Interviewer: The starting design is a nanobody against a nuclear transport factor 2 family protein from Alphaproteobacteria.

Target: MSDTFNDTSIDEITALLGEYFDGLYDGDLEKFGRVFHPDSRLYSTDGTSITDMSRAQYFELIGGRDSARSQGLKRHDRIVSIHKSGPDTAHAVVNCAIPPRYFTDYLTLMRTSEGWRIISKSYHTDVHE

Starting nanobody: QVQLVESGGGLVQPGGSLRLSCAASGFTSSNINMGWYRQAPGKQRELVARFFGNGKTYYADSVKGRFTISGDNAKNTVYLQMNSLKPEDTAVYYCNAFSVDRGGFPLEPDYWGQGTQVTVSS

Predicted complex (target, then binder):
């Protein structure tokens, strides 16, 4: 593969996911602005209907709550898998938490001229009280 | 019943200023997030600014440095000071409010005002 010598995509994706984890834990919309593409969407379900949010709607929720850091909550960040297809498309499965909420996130990632970004987040929430 | 009462729209020259206000009543929750969206003809409604119940603010990139959102929590009222207005700020501006649970998740669908027209003449 012609760019294998300089293929830094997995390192770049790992850094993006780290900033995503920090952004979620800190409630940091500036970190999230660097991580989520402006056109990104978020999806979840309760088994009956789909909840669908734009990036702006998601940032409203993050900004409207006390951060997990400010509450002293325990982190559970984990990269489960990264699957890359060609130079500009990838998928990651991650775990993270804002206790008592524990997330499994299915993230679609795309590389543009500005670097790797999350374009889609579909997620499942487990509540452990 | 939840009501959002908007005021302050109008016609202004480029470079001018307007101040919008929105008063909310009828919410049973004290954790209310109020803000402003706008919609220009032929475009999707977009977030302009949000004043969160915890005092944090959020601005769309297109208005940062020109618009300032503020709130009076005692009156459930939010204000949008719009300075250095441009023709591209011409839109119907909608007050939006929602309440959240302890985790910051919406308890019910958003409430919307009827909208107020802002026109920046070129």

How does the binder sit?

Designer: It lies against the target helix that ends at G64. The binder's framework residues Y37 and L47 meet target E60, which also forms a salt bridge with R50 of CDR2. In that same loop, F52 rests on target E60, G63 and G64, N54 hydrogen-bonds to the G63 backbone, and Y58 covers target L29 and F59. From CDR3, F105 and P106 reach target R101 and L61, respectively.

Numbering runs sequentially along each chain, with no antibody scheme. Every structure and effect on binding here comes from computation, not experiment.

Interviewer: With that as the parent sequence, what does F52Y+P106F do?

Designer: The pair is predicted to be tolerated, with no clear gain, so the parent sequence stays. Binder Y52 keeps the target glycines but leaves E60, and F106 only grazes target L61. New contacts from binder V100 and the G104 backbone may offset those losses.

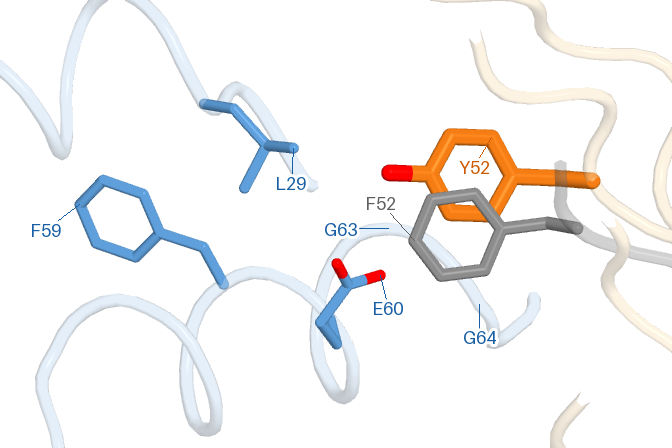
F52Y is shown near target L29, F59, E60, G63 and G64, with the old side chain gray, the new one orange and target residues blue. In every panel, a dashed line is a polar contact in that particular model; the discussion ignores those that don't recur across predictions.

Interviewer: What about D101E, in CDR3?

Designer: Predicted affinity is lower. Binder D101 only brushes target R101, and with glutamate the complex cannot be placed reliably. The charge is the same, and so faint a contact doesn't explain the loss.

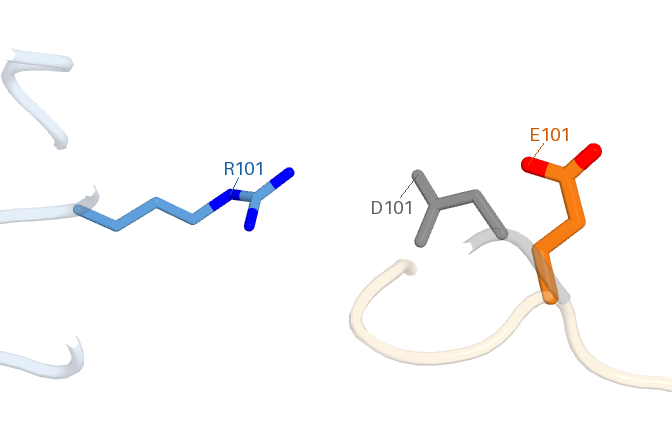
Binder swap D101E is shown beside target R101.

Interviewer: And G103P, in the same loop?

Designer: Computed binding goes down. Binder G103 sits at the edge of target R65, and the variant's pose is uncertain. Proline restricts the backbone and removes its amide hydrogen, so the loop may need glycine's freedom.

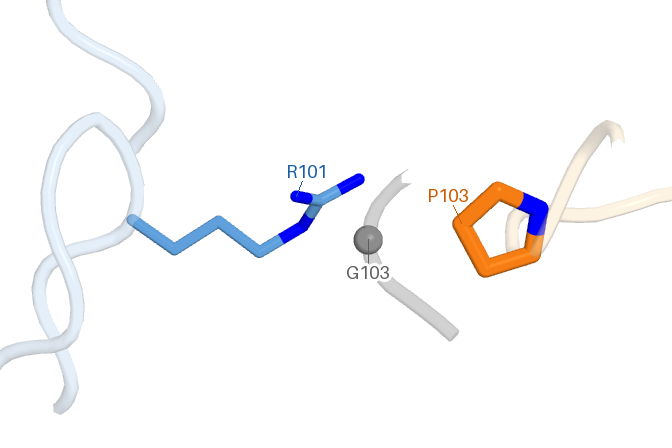
G103P is laid onto the parent's pose near target R101.

Interviewer: How does the neighboring swap G104W fare?

Designer: It is predicted to be advantageous and joins the parent sequence. Where glycine hardly reaches target L61 and R65, tryptophan lies against R65, I98 and R101. Its broad ring plausibly suits both isoleucine and the long arginine side chains. Meanwhile, binder L107 gains target T51, and binder F105 leaves target R101.

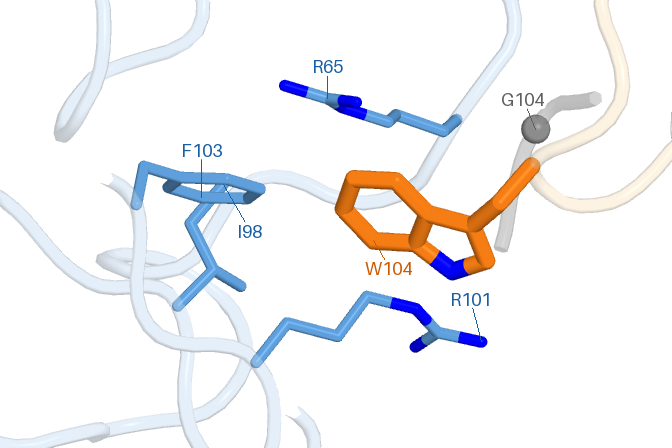
G104W is shown with target R65, I98, R101 and F103, the old binder laid onto the new pose.

Interviewer: What comes of R50V+F98K, in CDR2 and CDR3?

Designer: Predicted binding is improved, and both swaps are carried forward. The salt bridge to target E60 changes hands: binder V50 scarcely touches it, while K98 pairs with it where phenylalanine merely packed. Lysine may be a better placed partner for the acid, though neither swap is tested alone. Binder N54 also gains packing and a hydrogen bond at target G64, and W104 reaches target F103.

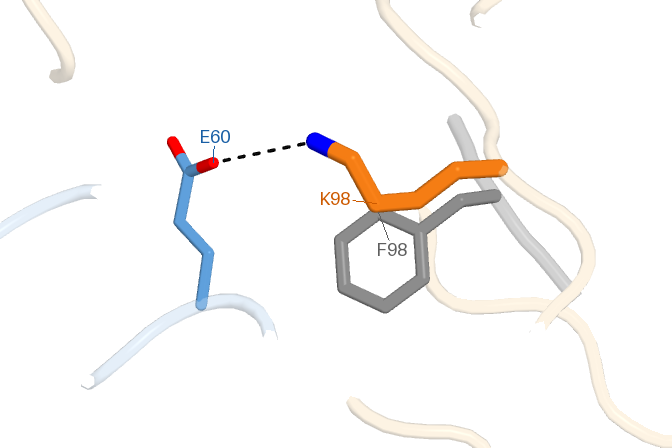
F98K is shown beside target E60.

Interviewer: What about N54R+R102A?

Designer: That variant is predicted to be damaging. Binder R54 forms a salt bridge with target D66, replacing asparagine's contacts with G64. In CDR3, A102 loses arginine's light touch on target G64, R65 and D66. The new bridge, along with binder F105 reaching target T51, apparently fails to repay those losses.

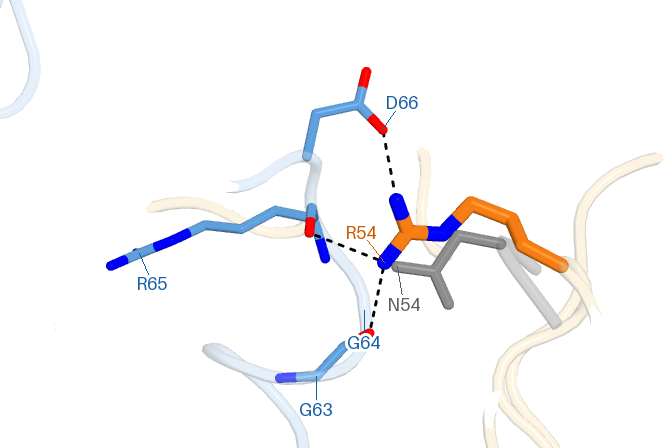
N54R is shown with target G63, G64, R65 and D66.

Interviewer: And N54L+K56G, both in CDR2?

Designer: Computed binding goes down sharply, and no dependable pose emerges. Leucine's side chain cannot make the hydrogen bond from binder N54 to the target G64 backbone. Binder K56 only skims target G27, G63 and R65, but glycine could loosen the loop. Either swap may be responsible.

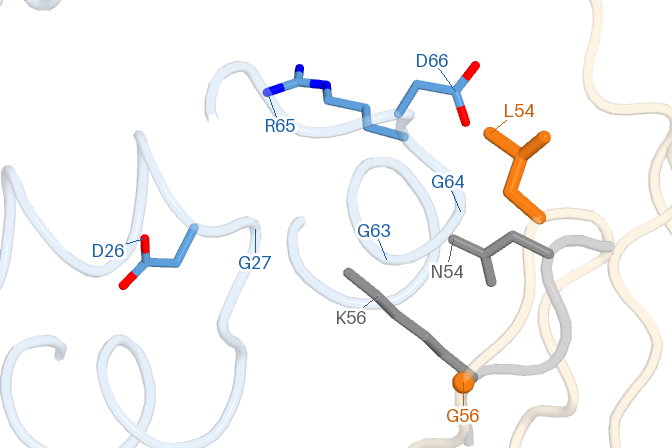
N54L+K56G is laid onto the parent's pose near target G27, G63, G64 and R65.

Interviewer: What happens with G103F?

Designer: Predicted affinity is much lower. In the current parent sequence, the backbone of binder G103 hydrogen-bonds to target R65. A bulky ring might crowd the loop or change its shape, although the variant's placement is too uncertain to tell.

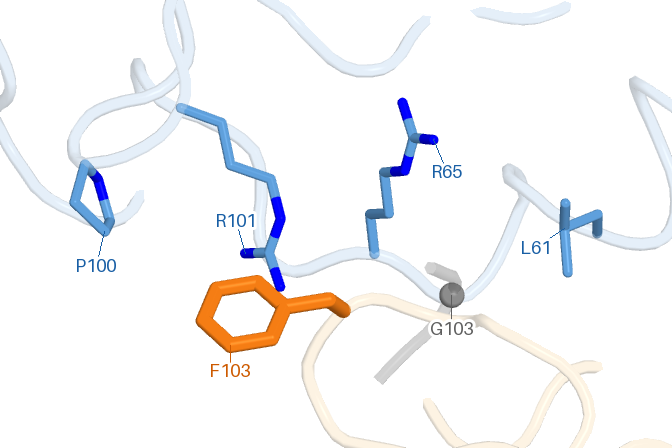
Binder swap G103F is laid onto the parent's pose near target L61, R65, P100 and R101.

Interviewer: And R102F, one position earlier?

Designer: Predicted binding is reduced. Of binder R102's glancing contacts with target G64, R65 and D66, phenylalanine keeps only R65. The hydrogen bond from binder G103 to target R65 also disappears, so the cost may come through the neighboring backbone, or from removing a positive charge near D66.

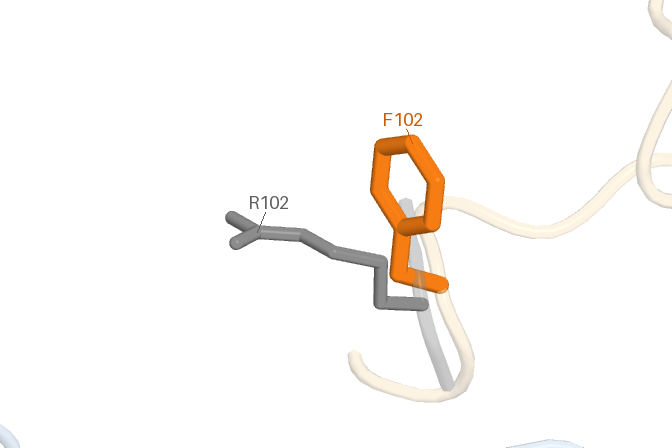
R102F is shown with no target residue close enough to draw.

Interviewer: How about Y58S+G103R?

Designer: The combination is predicted to be severely damaging, and its pose is unreliable. Serine removes the binder ring covering target L29 and F59, while arginine replaces a flexible glycine and brings positive charge near target R65. Both are plausible costs that this variant cannot separate.

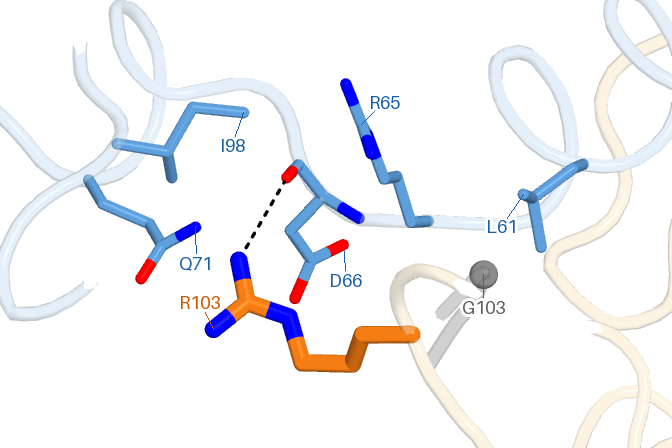
G103R is shown with target L61, R65, D66, Q71 and I98.

Interviewer: What does V50I+G103S give?

Designer: Lower predicted affinity. Binder I50 now rests against target E60, and Y58 gains a hydrogen bond to target R55. However, binder S103 loses the backbone bond to target R65, and N54 lets go of target G64. Even a small side chain may disturb binder position 103, though V50I could share the blame.

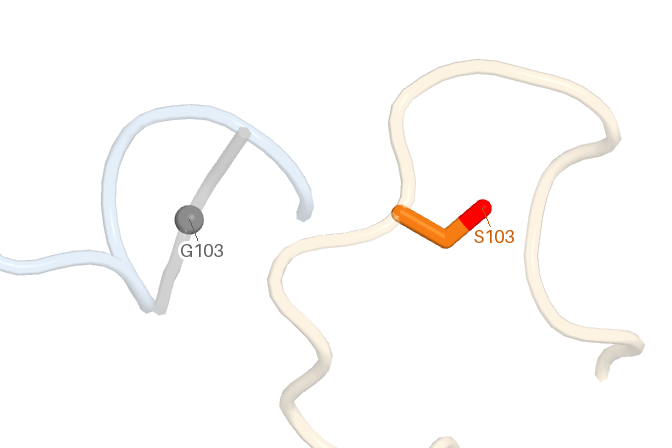
G103S is shown with the old binder laid onto the new pose and no target residue near enough to draw.

Interviewer: And F52I+W104N?

Designer: Predicted binding is greatly reduced, with no trustworthy placement. Two binder rings go at once: F52, which spans target L29, E60, G63 and G64, and W104, which spans target R65, I98, R101 and F103. The smaller replacements probably cannot cover those surfaces.

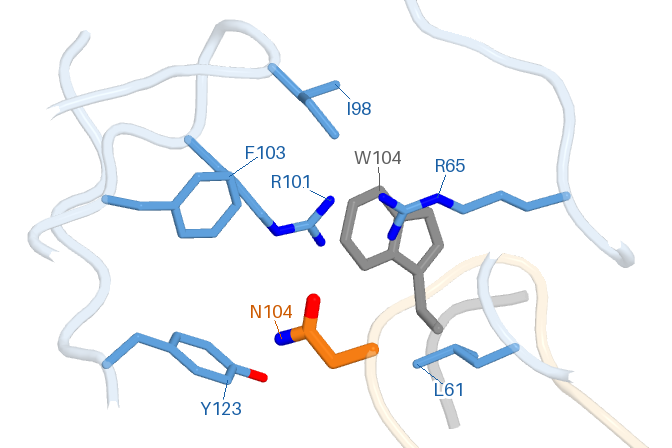
W104N is shown with target L61, R65, I98, R101, F103 and Y123.

Interviewer: What does Y58L do by itself?

Designer: Computed binding goes down. Binder L58 still meets target L29 and F59 and adds E60, while binder D61 gains a salt bridge with target R55. Against that, W104 loses target F103. The contacts don't clearly explain the result, though a flat ring may fit better than a branched chain.

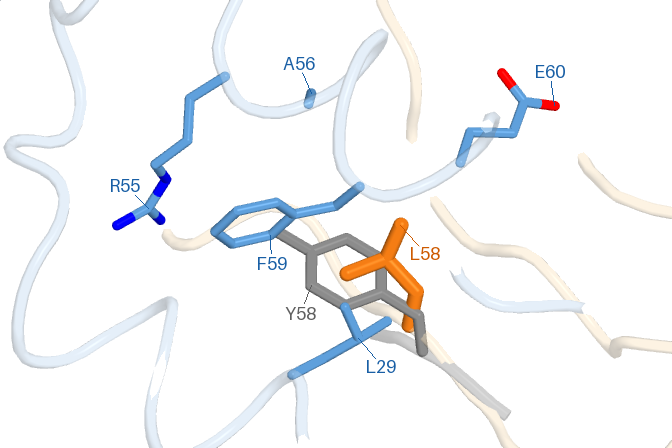
Y58L is shown with target L29, R55, A56, F59 and E60.

Interviewer: And Y58R?

Designer: Predicted affinity is far lower, and the pose is in doubt. The swap puts a charge where binder tyrosine lies on hydrophobic target L29 and F59, with target R55 nearby. Leucine's milder loss fits the idea that this patch prefers a nonpolar face.

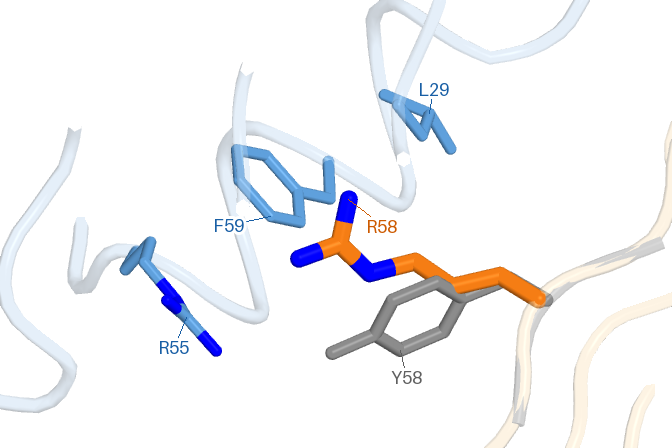
Y58R is laid onto the parent's pose near target L29, R55 and F59.

Interviewer: What about N33T+P106T, in CDR1 and CDR3?

Designer: Computed binding goes up substantially, and this becomes the parent sequence. Direct contacts explain little: binder T33 loses asparagine's faint touch on target E60, and T106, like proline, just grazes target L61.

The changes lie elsewhere. Binder Y37 gains target A56, K56 hydrogen-bonds to the target G63 backbone, and W104 shifts from target I98 to L61. Binder N54 stops packing against target G64, and G103 loses its bond to target R65, so that bond seems dispensable. Removing proline may let CDR3 resettle, but neither swap can be credited alone.

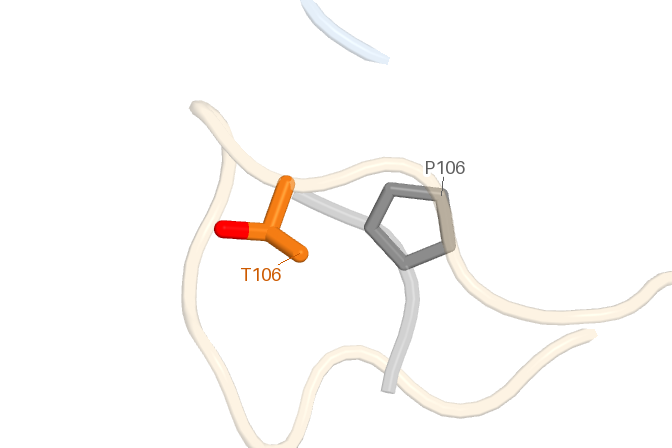
P106T is shown with the old binder laid onto the new pose and no target residue within drawing range.

Interviewer: How does Y58L+W104L compare with that parent sequence?

Designer: It is predicted to be highly damaging. Binder L58 keeps target L29 and F59. But W104 lies on target L61, G64 and R65 and hydrogen-bonds to the latter two, whereas L104 only brushes L61 and R65. Binder K56 also trades its bonds to the target G63 and R65 backbones for one to G27. Losing tryptophan's breadth and ring NH probably matters, although Y58L carries a cost on its own in the earlier parent.

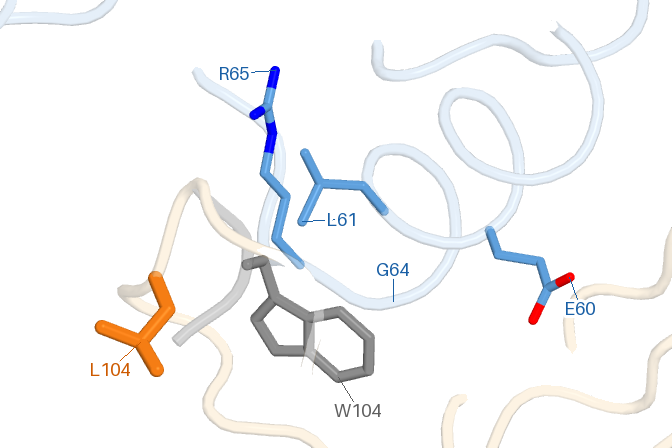
W104L is shown with target E60, L61, G64 and R65.

Interviewer: What about F105S+D110N, both in CDR3?

Designer: Predicted binding is markedly reduced. In the parent sequence, binder F105 now covers target R65, I98 and R101, while serine makes only marginal contact with target L61 and Y123. Binder N110 removes a negative charge near target E60 but loses the hydrogen bond to Q57. Binder K56 again gives up target G63 and R65, and W104 leaves target L61. Any relief of repulsion seems outweighed.

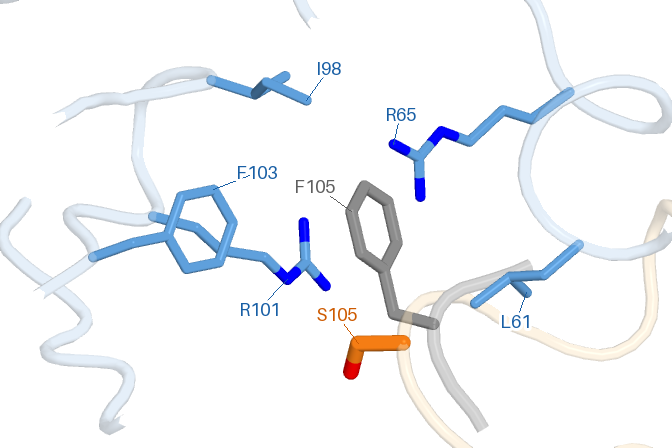
F105S is shown with target L61, R65, I98, R101 and F103.

Interviewer: And K56A+W104Q?

Designer: Predicted affinity is lower. Binder A56 cannot make lysine's hydrogen bonds to the target G63 and R65 backbones, and Q104 hardly reaches target L61 and R65. New contacts, including a salt bridge from binder R102 to target D66, may cushion the loss.

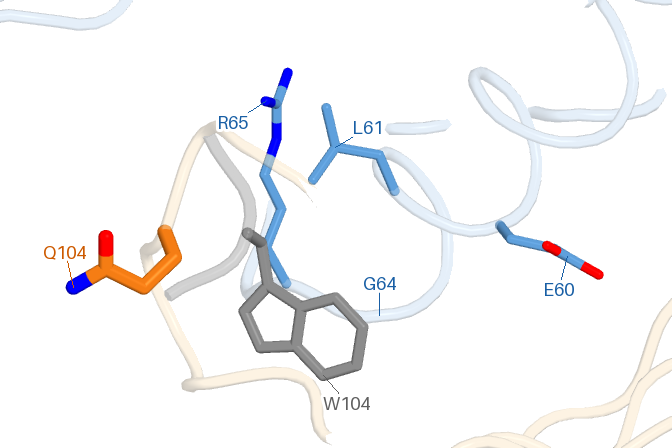
W104Q is shown with target E60, L61, G64 and R65.

Interviewer: Which design comes out best overall?

Designer: The one carrying N33T+R50V+F98K+G104W+P106T. Its predicted affinity is much higher than the starting design's, and its interface is modelled with confidence.

Final nanobody: QVQLVESGGGLVQPGGSLRLSCAASGFTSSNITMGWYRQAPGKQRELVAVFFGNGKTYYADSVKGRFTISGDNAKNTVYLQMNSLKPEDTAVYYCNAKSVDRGWFTLEPDYWGQGTQVTVSS

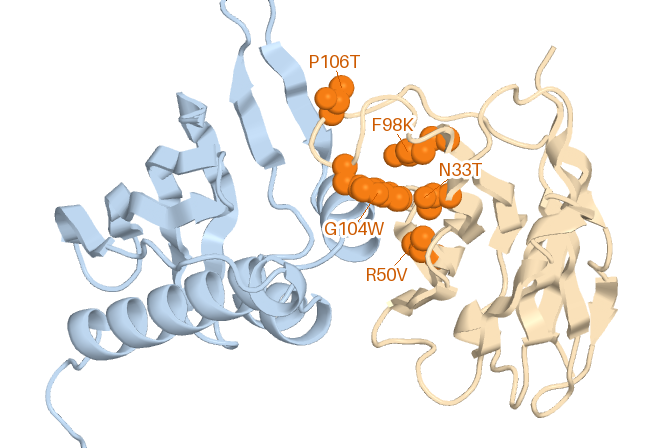
The whole final complex is shown with the target pale blue, the binder pale orange and side chains that differ from the start as orange spheres.

Interviewer: So what does this target want from a binder?

Designer: The predictions favor aromatic faces on and around the helix. Binder F52 lies over target G63 and G64, Y58 on target L29 and F59, W104 across target L61, G64 and R65, and F105 against target R65, I98 and R101. Single swaps support Y58 and W104, while the evidence for F52 and F105 comes from pairs.

They also favor polar partners around those rings. Target E60 takes a salt bridge from binder K98 and a hydrogen bond from Y37. The target backbone from G63 to R65 bonds with binder N54 and K56, and target Q57 with binder D110. Loop shape appears to count too, with glycine preferred at binder position 103 and threonines favored as a pair at 33 and 106.

The predictions argue against shrinking the rings, putting a positive charge at binder position 58, replacing binder R102 or G103, or stripping hydrogen-bond donors from CDR2. An extra salt bridge to target D66 or R55 does not rescue any variant that gains one.